Client: The target is D-aminoacyl-tRNA deacylase, from Bacteria.
Target sequence: MRALIQRVHRAEVRCESGPVNRIGRGYLVLLGIHGQDGPEEVRALARRIATLRLMPDAKGVMNLGLLEMNGPSAGEHADGPEGQAGEVLLVSQFTLFADARRGRRPYYGNAAPPEMAIPLYEAMAAALRAEGVGVACGVFGDHMDLGIEADGPVTVLLDTDELSRQ
Starting minibinder sequence: MVRVIYSKDKRVRAEISLDPKTMTLRARAEDLETGEVREIESNASNEKAHNVAIIIFEGDYGVPEDELKKAISEVLSS

In silico complex, binder last:
């Protein structure tokens, strides 16, 4: 399971005929679900995202995660109610499993089919909420317009295969 | 057989049941304030699907994971 993580001042997703879903300070998370993924990958990745230290402490060092970014260690970088967690905008992105090594036409066969991926996407949102993170979602498999105000930028790619080696 | 679990704040009532005719495990969450219901069904043999439902019910409804695991085990062994 892969997550492309972008630190943001704010992000939003626009659906064709629905309300716009928004976050403030936190992470945009583009989630790719592999055909071999299961609940173990969901829990491992959700915990890693929730604890990933991309937010500035009082000295401006990226030493705080989403749960700590508005706590006492953040100093003047705290921006919201004291102790309030940062947010995740969770968007499904099967193209994170694109294999373009053989030509200009990407191969996506390692991505999970929608009937398998939808429950795992829903479980990821729930697992992040269980970690104490606020979560807004896109619409799985729909065309979505993303508005992103990047903070930094700071971009990290996580893969559960690499997390399990630790 | 049916097992009933509540979220810690008692807002959500979760029911775990097995349909012996279809061997379908059903997890049903009811928000007692709004009356909204969510159901997740899976084959009784599909442990991965059971664990996905547990993640969803814990994270979205605050139903304790250990109580969900126990209820599923009791329903499957009855």
């Amino acid at each position: 399971m892969r997550a492309l993580i972008q630190r943001v001042h704010r992000a939003e997703v626009r659906c064709e005929s629905g309300p716009v879903n928004r976050i403030g300070r936190g992470y945009l998370v583009l989630l790719g679900i592999h055909g071999q993924d299961g609940p173990e990958e969901v829990r491992a990745l959700a915990r890693r995202i929730a604890t990933l230290r991309l937010m500035p402490d009082a000295k401006g060092v990226m030493n705080l995660g989403l749960l700590e970014m508005n706590g006492p260690s953040a100093g003047e970088h705290a921006d919201g109610p004291e102790g309030q967690a940062g947010e995740v905008l969770l968007v499904s992105q099967f193209t994170l499993f694109a294999d373009a090594r053989r030509g200009r036409r990407p191969y996506y066969g390692n991505a999970a089919p929608p009937e398998m991926a939808i429950p795992l996407y829903e479980a990821m949102a729930a697992a992040l909420r269980a970690e104490g993170v606020g979560v807004a979602c896109g619409v799985f498999g729909d065309h979505m317009d993303l508005g992103i105000e990047a903070d930094g930028p700071v971009t990290v790619l996580l893969d559960t295969d690499e997390l399990s080696r630790q | 057989m049916v097992r009933v679990i509540y979220s810690k704040d008692k807002r959500v009532r979760a029911e775990i049941s097995l349909d012996p005719k279809t061997m379908t495990l059903r997890a049903r969450a009811e928000d007692l304030e709004t009356g909204e219901v969510r159901e997740i069904e899976s084959n009784a043999s599909n442990e991965k699907a059971h664990n996905v439902a547990i993640i969803i019910f814990e994270g979205d409804y605050g139903v304790p994971e250990d109580e969900l695991k126990k209820a599923i085990s009791e329903v499957l062994s009855s």

Consultant: Wherever we speak of binding here, we mean a computed prediction; the structures are computed too, and nothing has been measured.

Client: The first variant is I55E. Ile55 is on the binder's helix 1, resting against the target's Pro39, Val42, Arg43, Ala123 and Ala127. Should I prioritize I55E when choosing which binders to make?

Consultant: No, deprioritize it; predicted binding falls by a large margin, and the parent sequence stays as it is. The model doesn't settle on a reliable placement for this variant, so Glu55's contacts can't be read. The likely reason is that Glu puts a negative charge where the neighbours are mostly nonpolar, and Arg43 nearby doesn't seem to make up for it.

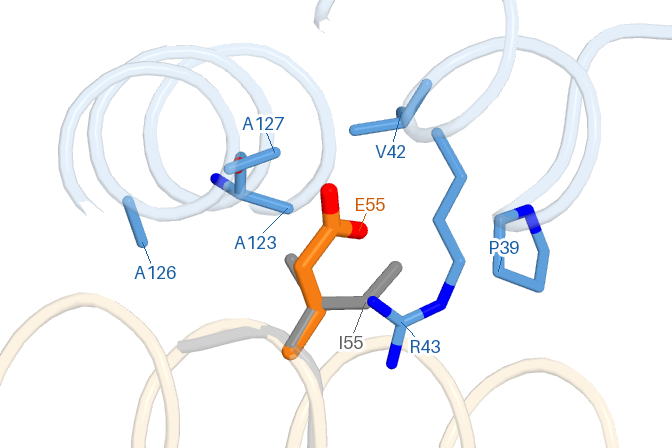
I55E laid onto the earlier design's pose, with the old side chain in gray, the new one in orange and target residues including Pro39, Val42, Arg43, Ala123 and Ala127 in blue. Only one of the repeated predictions is pictured each time, with dashes for its possible hydrogen bonds; the text counts only contacts that most of the models share.

Client: Next is I55L, at the same spot on helix 1 and with the same five target neighbours around the original Ile. Would the I55L variant bind the target better or worse than the parent sequence?

Consultant: Worse, the predictions say, so Ile55 stays. Again there is no dependable pose from which to read Leu55's contacts. Leu is as nonpolar as Ile and about the same size but branches differently, so side-chain shape may matter here as well as polarity.

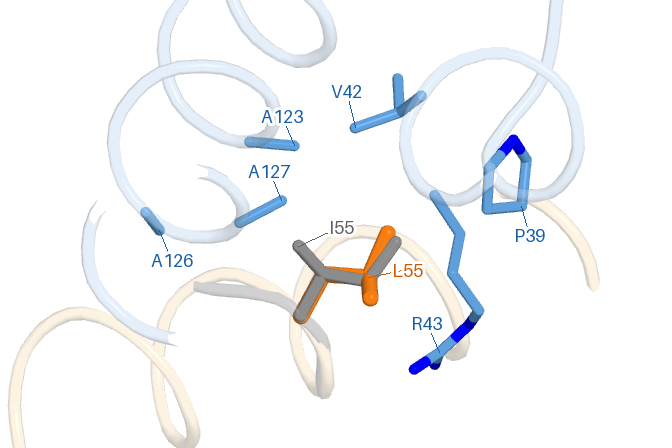
I55L, with the target's Pro39, Val42, Arg43, Ala123 and Ala127 among the residues drawn.

Client: Now I56V, one residue along helix 1. Ile56 lies against the target's Glu122 and Ala123. Suppose I56V were present. Would this binder become a poorer binder of the target?

Consultant: Yes, a much poorer one by prediction, and the parent sequence is unchanged. The model gives no trustworthy placement, so the new contacts are unknown. Val is nonpolar too but slightly smaller, and may fill the space less well.

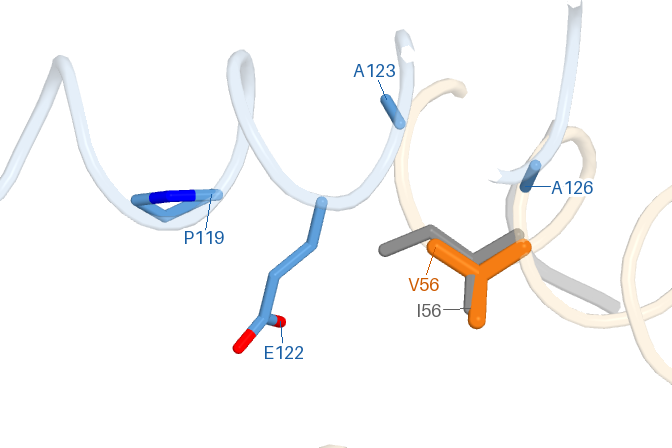
I56V, with the target's Pro119, Glu122, Ala123 and Ala126.

Client: Then D60Y, further along the same helix. Asp60 touches the target's Ala126 and forms a salt bridge with its Arg129. Does D60Y hurt the binder's binding?

Consultant: Yes, it is expected to hurt binding badly, so Asp60 is kept. Tyr60's contacts can't be stated, because the predicted complex is too uncertain. A plausible cause is size: Tyr is far bulkier than Asp and may not fit beside Ala126.

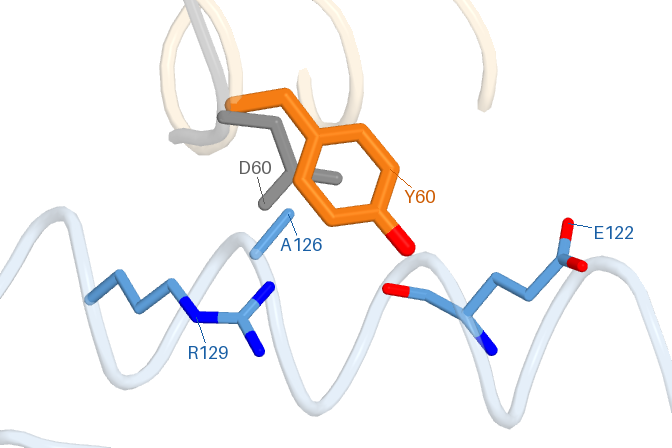
D60Y laid onto the earlier design's pose, with the target's Glu122, Ala126 and Arg129.

Client: The next variant is N51E. Asn51 is on helix 1 as well, and its one steady contact is with the target's Pro39. Does the N51E variant show enhanced affinity over the parent sequence?

Consultant: Yes, strongly enhanced in the predictions, so N51E is carried forward and Glu51 joins the parent sequence. Glu51 keeps the contact with Pro39 and adds a salt bridge with the target's Arg43. That likely explains the gain: a negative side chain now faces a positive one.

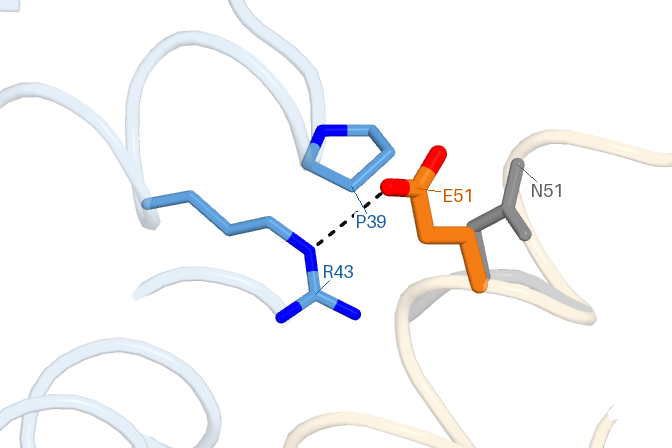
N51E, with the target's Pro39 and Arg43.

Client: With Glu51 in place, take I55Q. Ile55 still has its contacts with the target's Pro39, Val42, Arg43, Ala123 and Ala127. Should I prioritize this one for making?

Consultant: No, leave it low on the list; predicted binding drops sharply, and Ile55 remains. Here too the model is unsure how the variant sits, so Gln55 has no contacts to report. Gln is uncharged but polar, which probably suits these mostly nonpolar neighbours poorly.

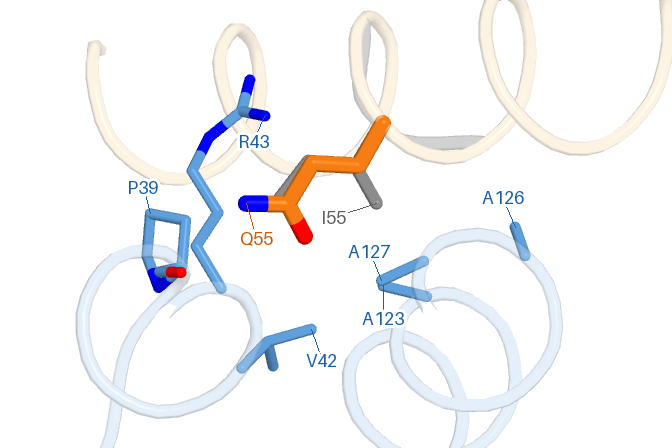
I55Q laid onto the earlier design's pose, with target residues including Pro39, Val42, Arg43, Ala123 and Ala127.

Client: Back to position 56 with I56M, where Ile56 sits against the target's Glu122 and Ala123. Is the I56M variant a better or a worse binder than the parent sequence?

Consultant: Far worse, as modelled, and the mutation is not kept. No reliable pose emerges, so Met56's contacts stay unknown. Met is nonpolar but longer and more flexible than Ile, so it may not match the space that Ile fills.

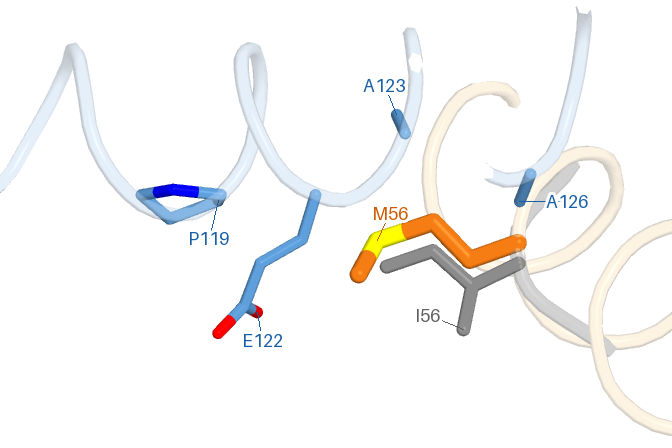
I56M laid onto the earlier design's pose, with the target's Pro119, Glu122, Ala123 and Ala126.

Client: Now D60N. Asp60 has its contact with the target's Ala126 and its salt bridge with Arg129. Suppose Asn were there instead. Would the binder become a poorer one?

Consultant: No, a better one, according to the predictions, so D60N is carried forward alongside N51E. Asn60 still touches Ala126, and a hydrogen bond to Arg129 replaces the salt bridge. Asn is close to Asp in size and stays polar, which fits its being tolerated. Why it should beat the charged residue, the contacts don't show.

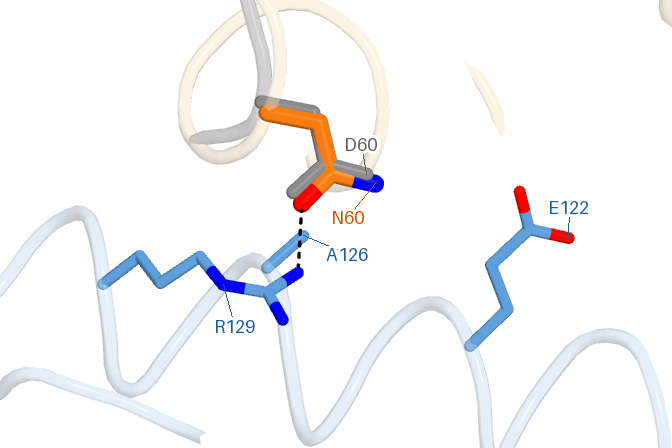
D60N, with the target's Glu122, Ala126 and Arg129.

Client: I5L moves to strand 1 of the binder, where Ile5 has no steady contact with the target. Does I5L hurt the binder's binding?

Consultant: No, predicted binding is essentially unchanged, and the parent sequence keeps Ile5. Leu5 doesn't reach the target either. One nonpolar residue replaces another away from the interface, so a neutral result is unsurprising.

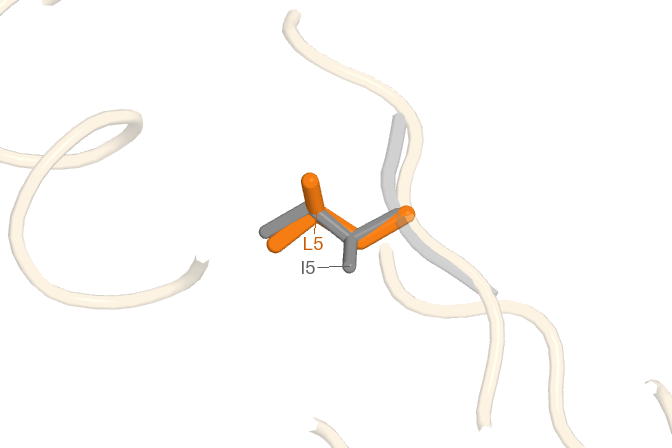
I5L on the binder, with no target residue close enough to be drawn.

Client: K10G is in a loop of the binder, and Lys10 makes no steady contact with the target. Does the K10G variant show enhanced affinity over the parent sequence?

Consultant: No, its predicted affinity is comparable, so Lys10 stays. Gly10 has no target contact either. The mutation removes a long, positively charged side chain, but apparently not one that this interface relies on.

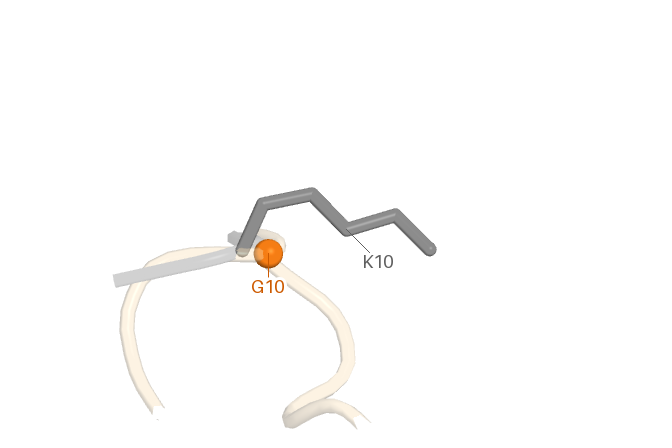
K10G on the binder, with no target residue close enough to be drawn.

Client: The next variant carries two mutations, V2E and E58H. Val2, on strand 1, has no steady target contact. Glu58, on helix 1, starts out in a salt bridge with the target's Arg43, but in the current parent sequence it only grazes that residue. Should I prioritize the pair?

Consultant: Yes, prioritize it; binding is predicted to rise, and both mutations are carried forward. Glu2 still touches nothing on the target, while His58 makes only marginal contact with the target's Ala130. The binder's own Lys69 now lies near Arg43, and two positive charges would not be expected to help each other. The contacts therefore don't explain the gain, and it can't be assigned to either mutation.

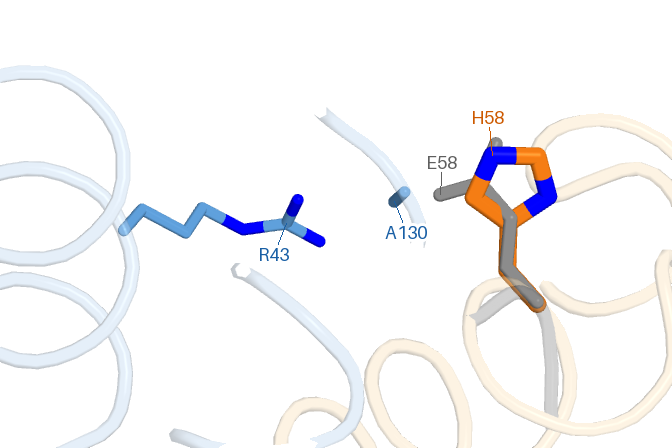
The E58H part of the variant, with the target's Arg43 and Ala130.

Client: Another pair is I56M with H58G. Ile56 lies against the target's Glu122 and Ala123, and His58 has its slight contact with Ala130. Would this variant bind better or worse than the parent sequence?

Consultant: Much worse, the predictions indicate, so Ile56 and His58 both stay. This time the pose can be read: Met56 still touches Glu122 and Ala123, while Gly58 has no steady target contact. Losing so slight a contact hardly accounts for a large drop. I56M also does badly alone in an earlier parent sequence, which points towards position 56, but H58G is never tested by itself.

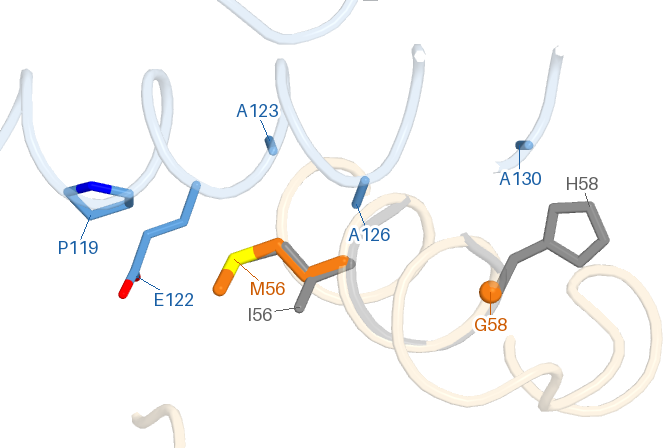
I56M with H58G, with target residues including Glu122, Ala123 and Ala130.

Client: E65I is on helix 2, where Glu65 forms a salt bridge with the target's Arg43. Suppose E65I were present. Would that make a poorer binder?

Consultant: Yes, a poorer one by prediction, and Glu65 is retained. Ile65 has no steady contact with the target, and the binder's Lys69 is no longer close to Arg43. The likely reason is the lost charge pairing, since a nonpolar Ile cannot form a salt bridge with Arg.

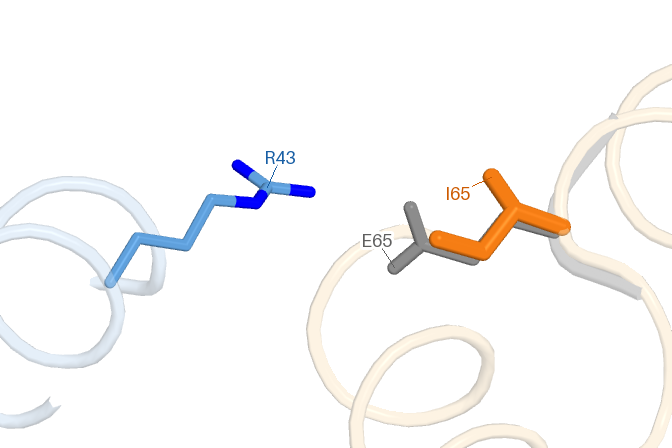
E65I, with the target's Arg43.

Client: Consider K48F together with I55A, both on helix 1. Lys48 rests against the target's Pro39, and Ile55 touches Pro39, Val42, Arg43, Ala123 and Ala127. Does this pair hurt binding?

Consultant: Yes, the predicted harm is large, and neither mutation is kept. The model offers no dependable pose, so the contacts of Phe48 and Ala55 are unknown. Ala is much smaller than Ile and probably leaves space unfilled at position 55, but the effect of K48F can't be separated out.

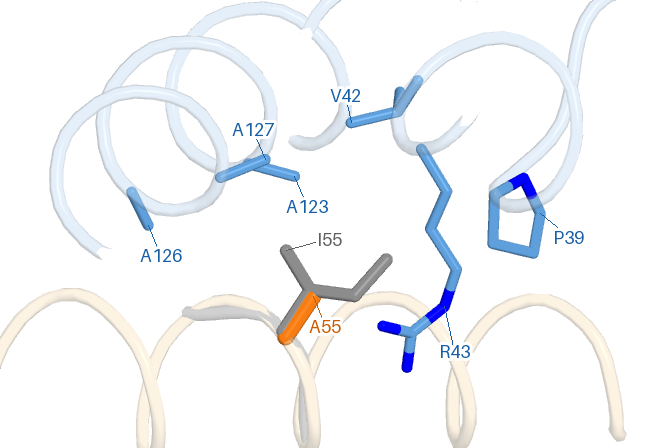
The I55A part of the variant laid onto the earlier design's pose, with target residues including Pro39, Val42, Arg43, Ala123 and Ala127.

Client: Then I40L with E41T, both on strand 4, where neither original residue has a steady target contact. Does this variant show enhanced affinity over the parent sequence?

Consultant: No, the predicted affinity is about the same, so Ile40 and Glu41 stay. Leu40 and Thr41 don't make steady contact with the target either, which fits a neutral result.

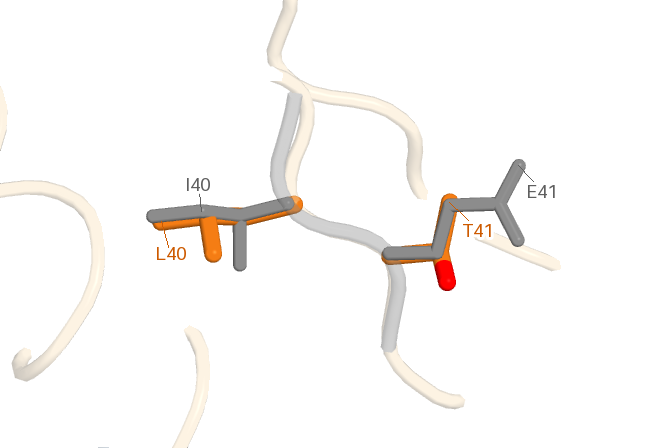
I40L with E41T on the binder, with no target residue close enough to be drawn.

Client: Which sequence is the overall best, then?

Consultant: The one carrying N51E, D60N, V2E and E58H, predicted to bind far better than the starting design.
Final sequence: MERVIYSKDKRVRAEISLDPKTMTLRARAEDLETGEVREIESNASNEKAHEVAIIIFHGNYGVPEDELKKAISEVLSS

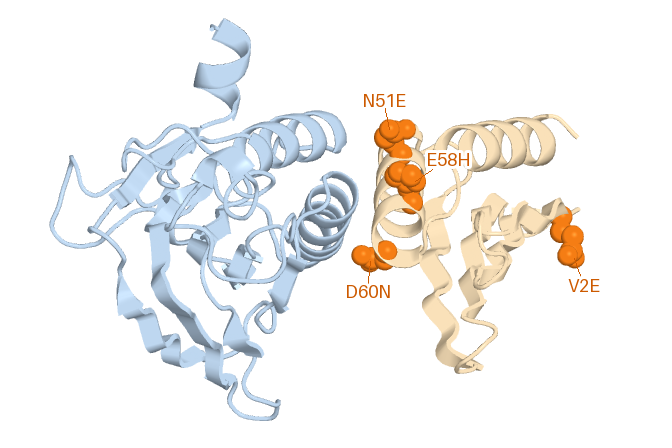
The whole final complex, with the target in pale blue, the binder in pale orange and the side chains that differ from the start as orange spheres.

Client: What does this target want from a binder?

Consultant: The predictions favor a helix whose nonpolar side chains meet the target's helices. Position 55 is central, and Ile is the residue to keep: Glu, Gln and even Leu are all predicted to be worse there, as is Ala, though only in company with K48F. Position 56 also favors Ile, since Val and Met both do much worse, and Met does so even when its contacts look preserved.

Around that core, the target's Arg43 favors negative partners. Glu51 and Glu65 both pair with it, and replacing Glu65 with Ile costs predicted binding. Position 60 favors a small polar side chain beside Ala126 and Arg129: Asn does better than Asp, while bulky Tyr does far worse.

Some questions stay open. Arg38 pairs with the target's Glu122, and Val52 rests against Pro39 and Pro119, but neither is varied. Lys48 is changed only alongside Ile55. V2E and E58H help as a pair, for reasons the contacts don't reveal. Mutations at positions 5, 10, 40 and 41, away from the interface, make little predicted difference.

What to avoid, then, is polar or charged replacements at position 55, resizing or reshaping the side chains at 55 and 56, bulk at position 60, and giving up the negative charge at position 65.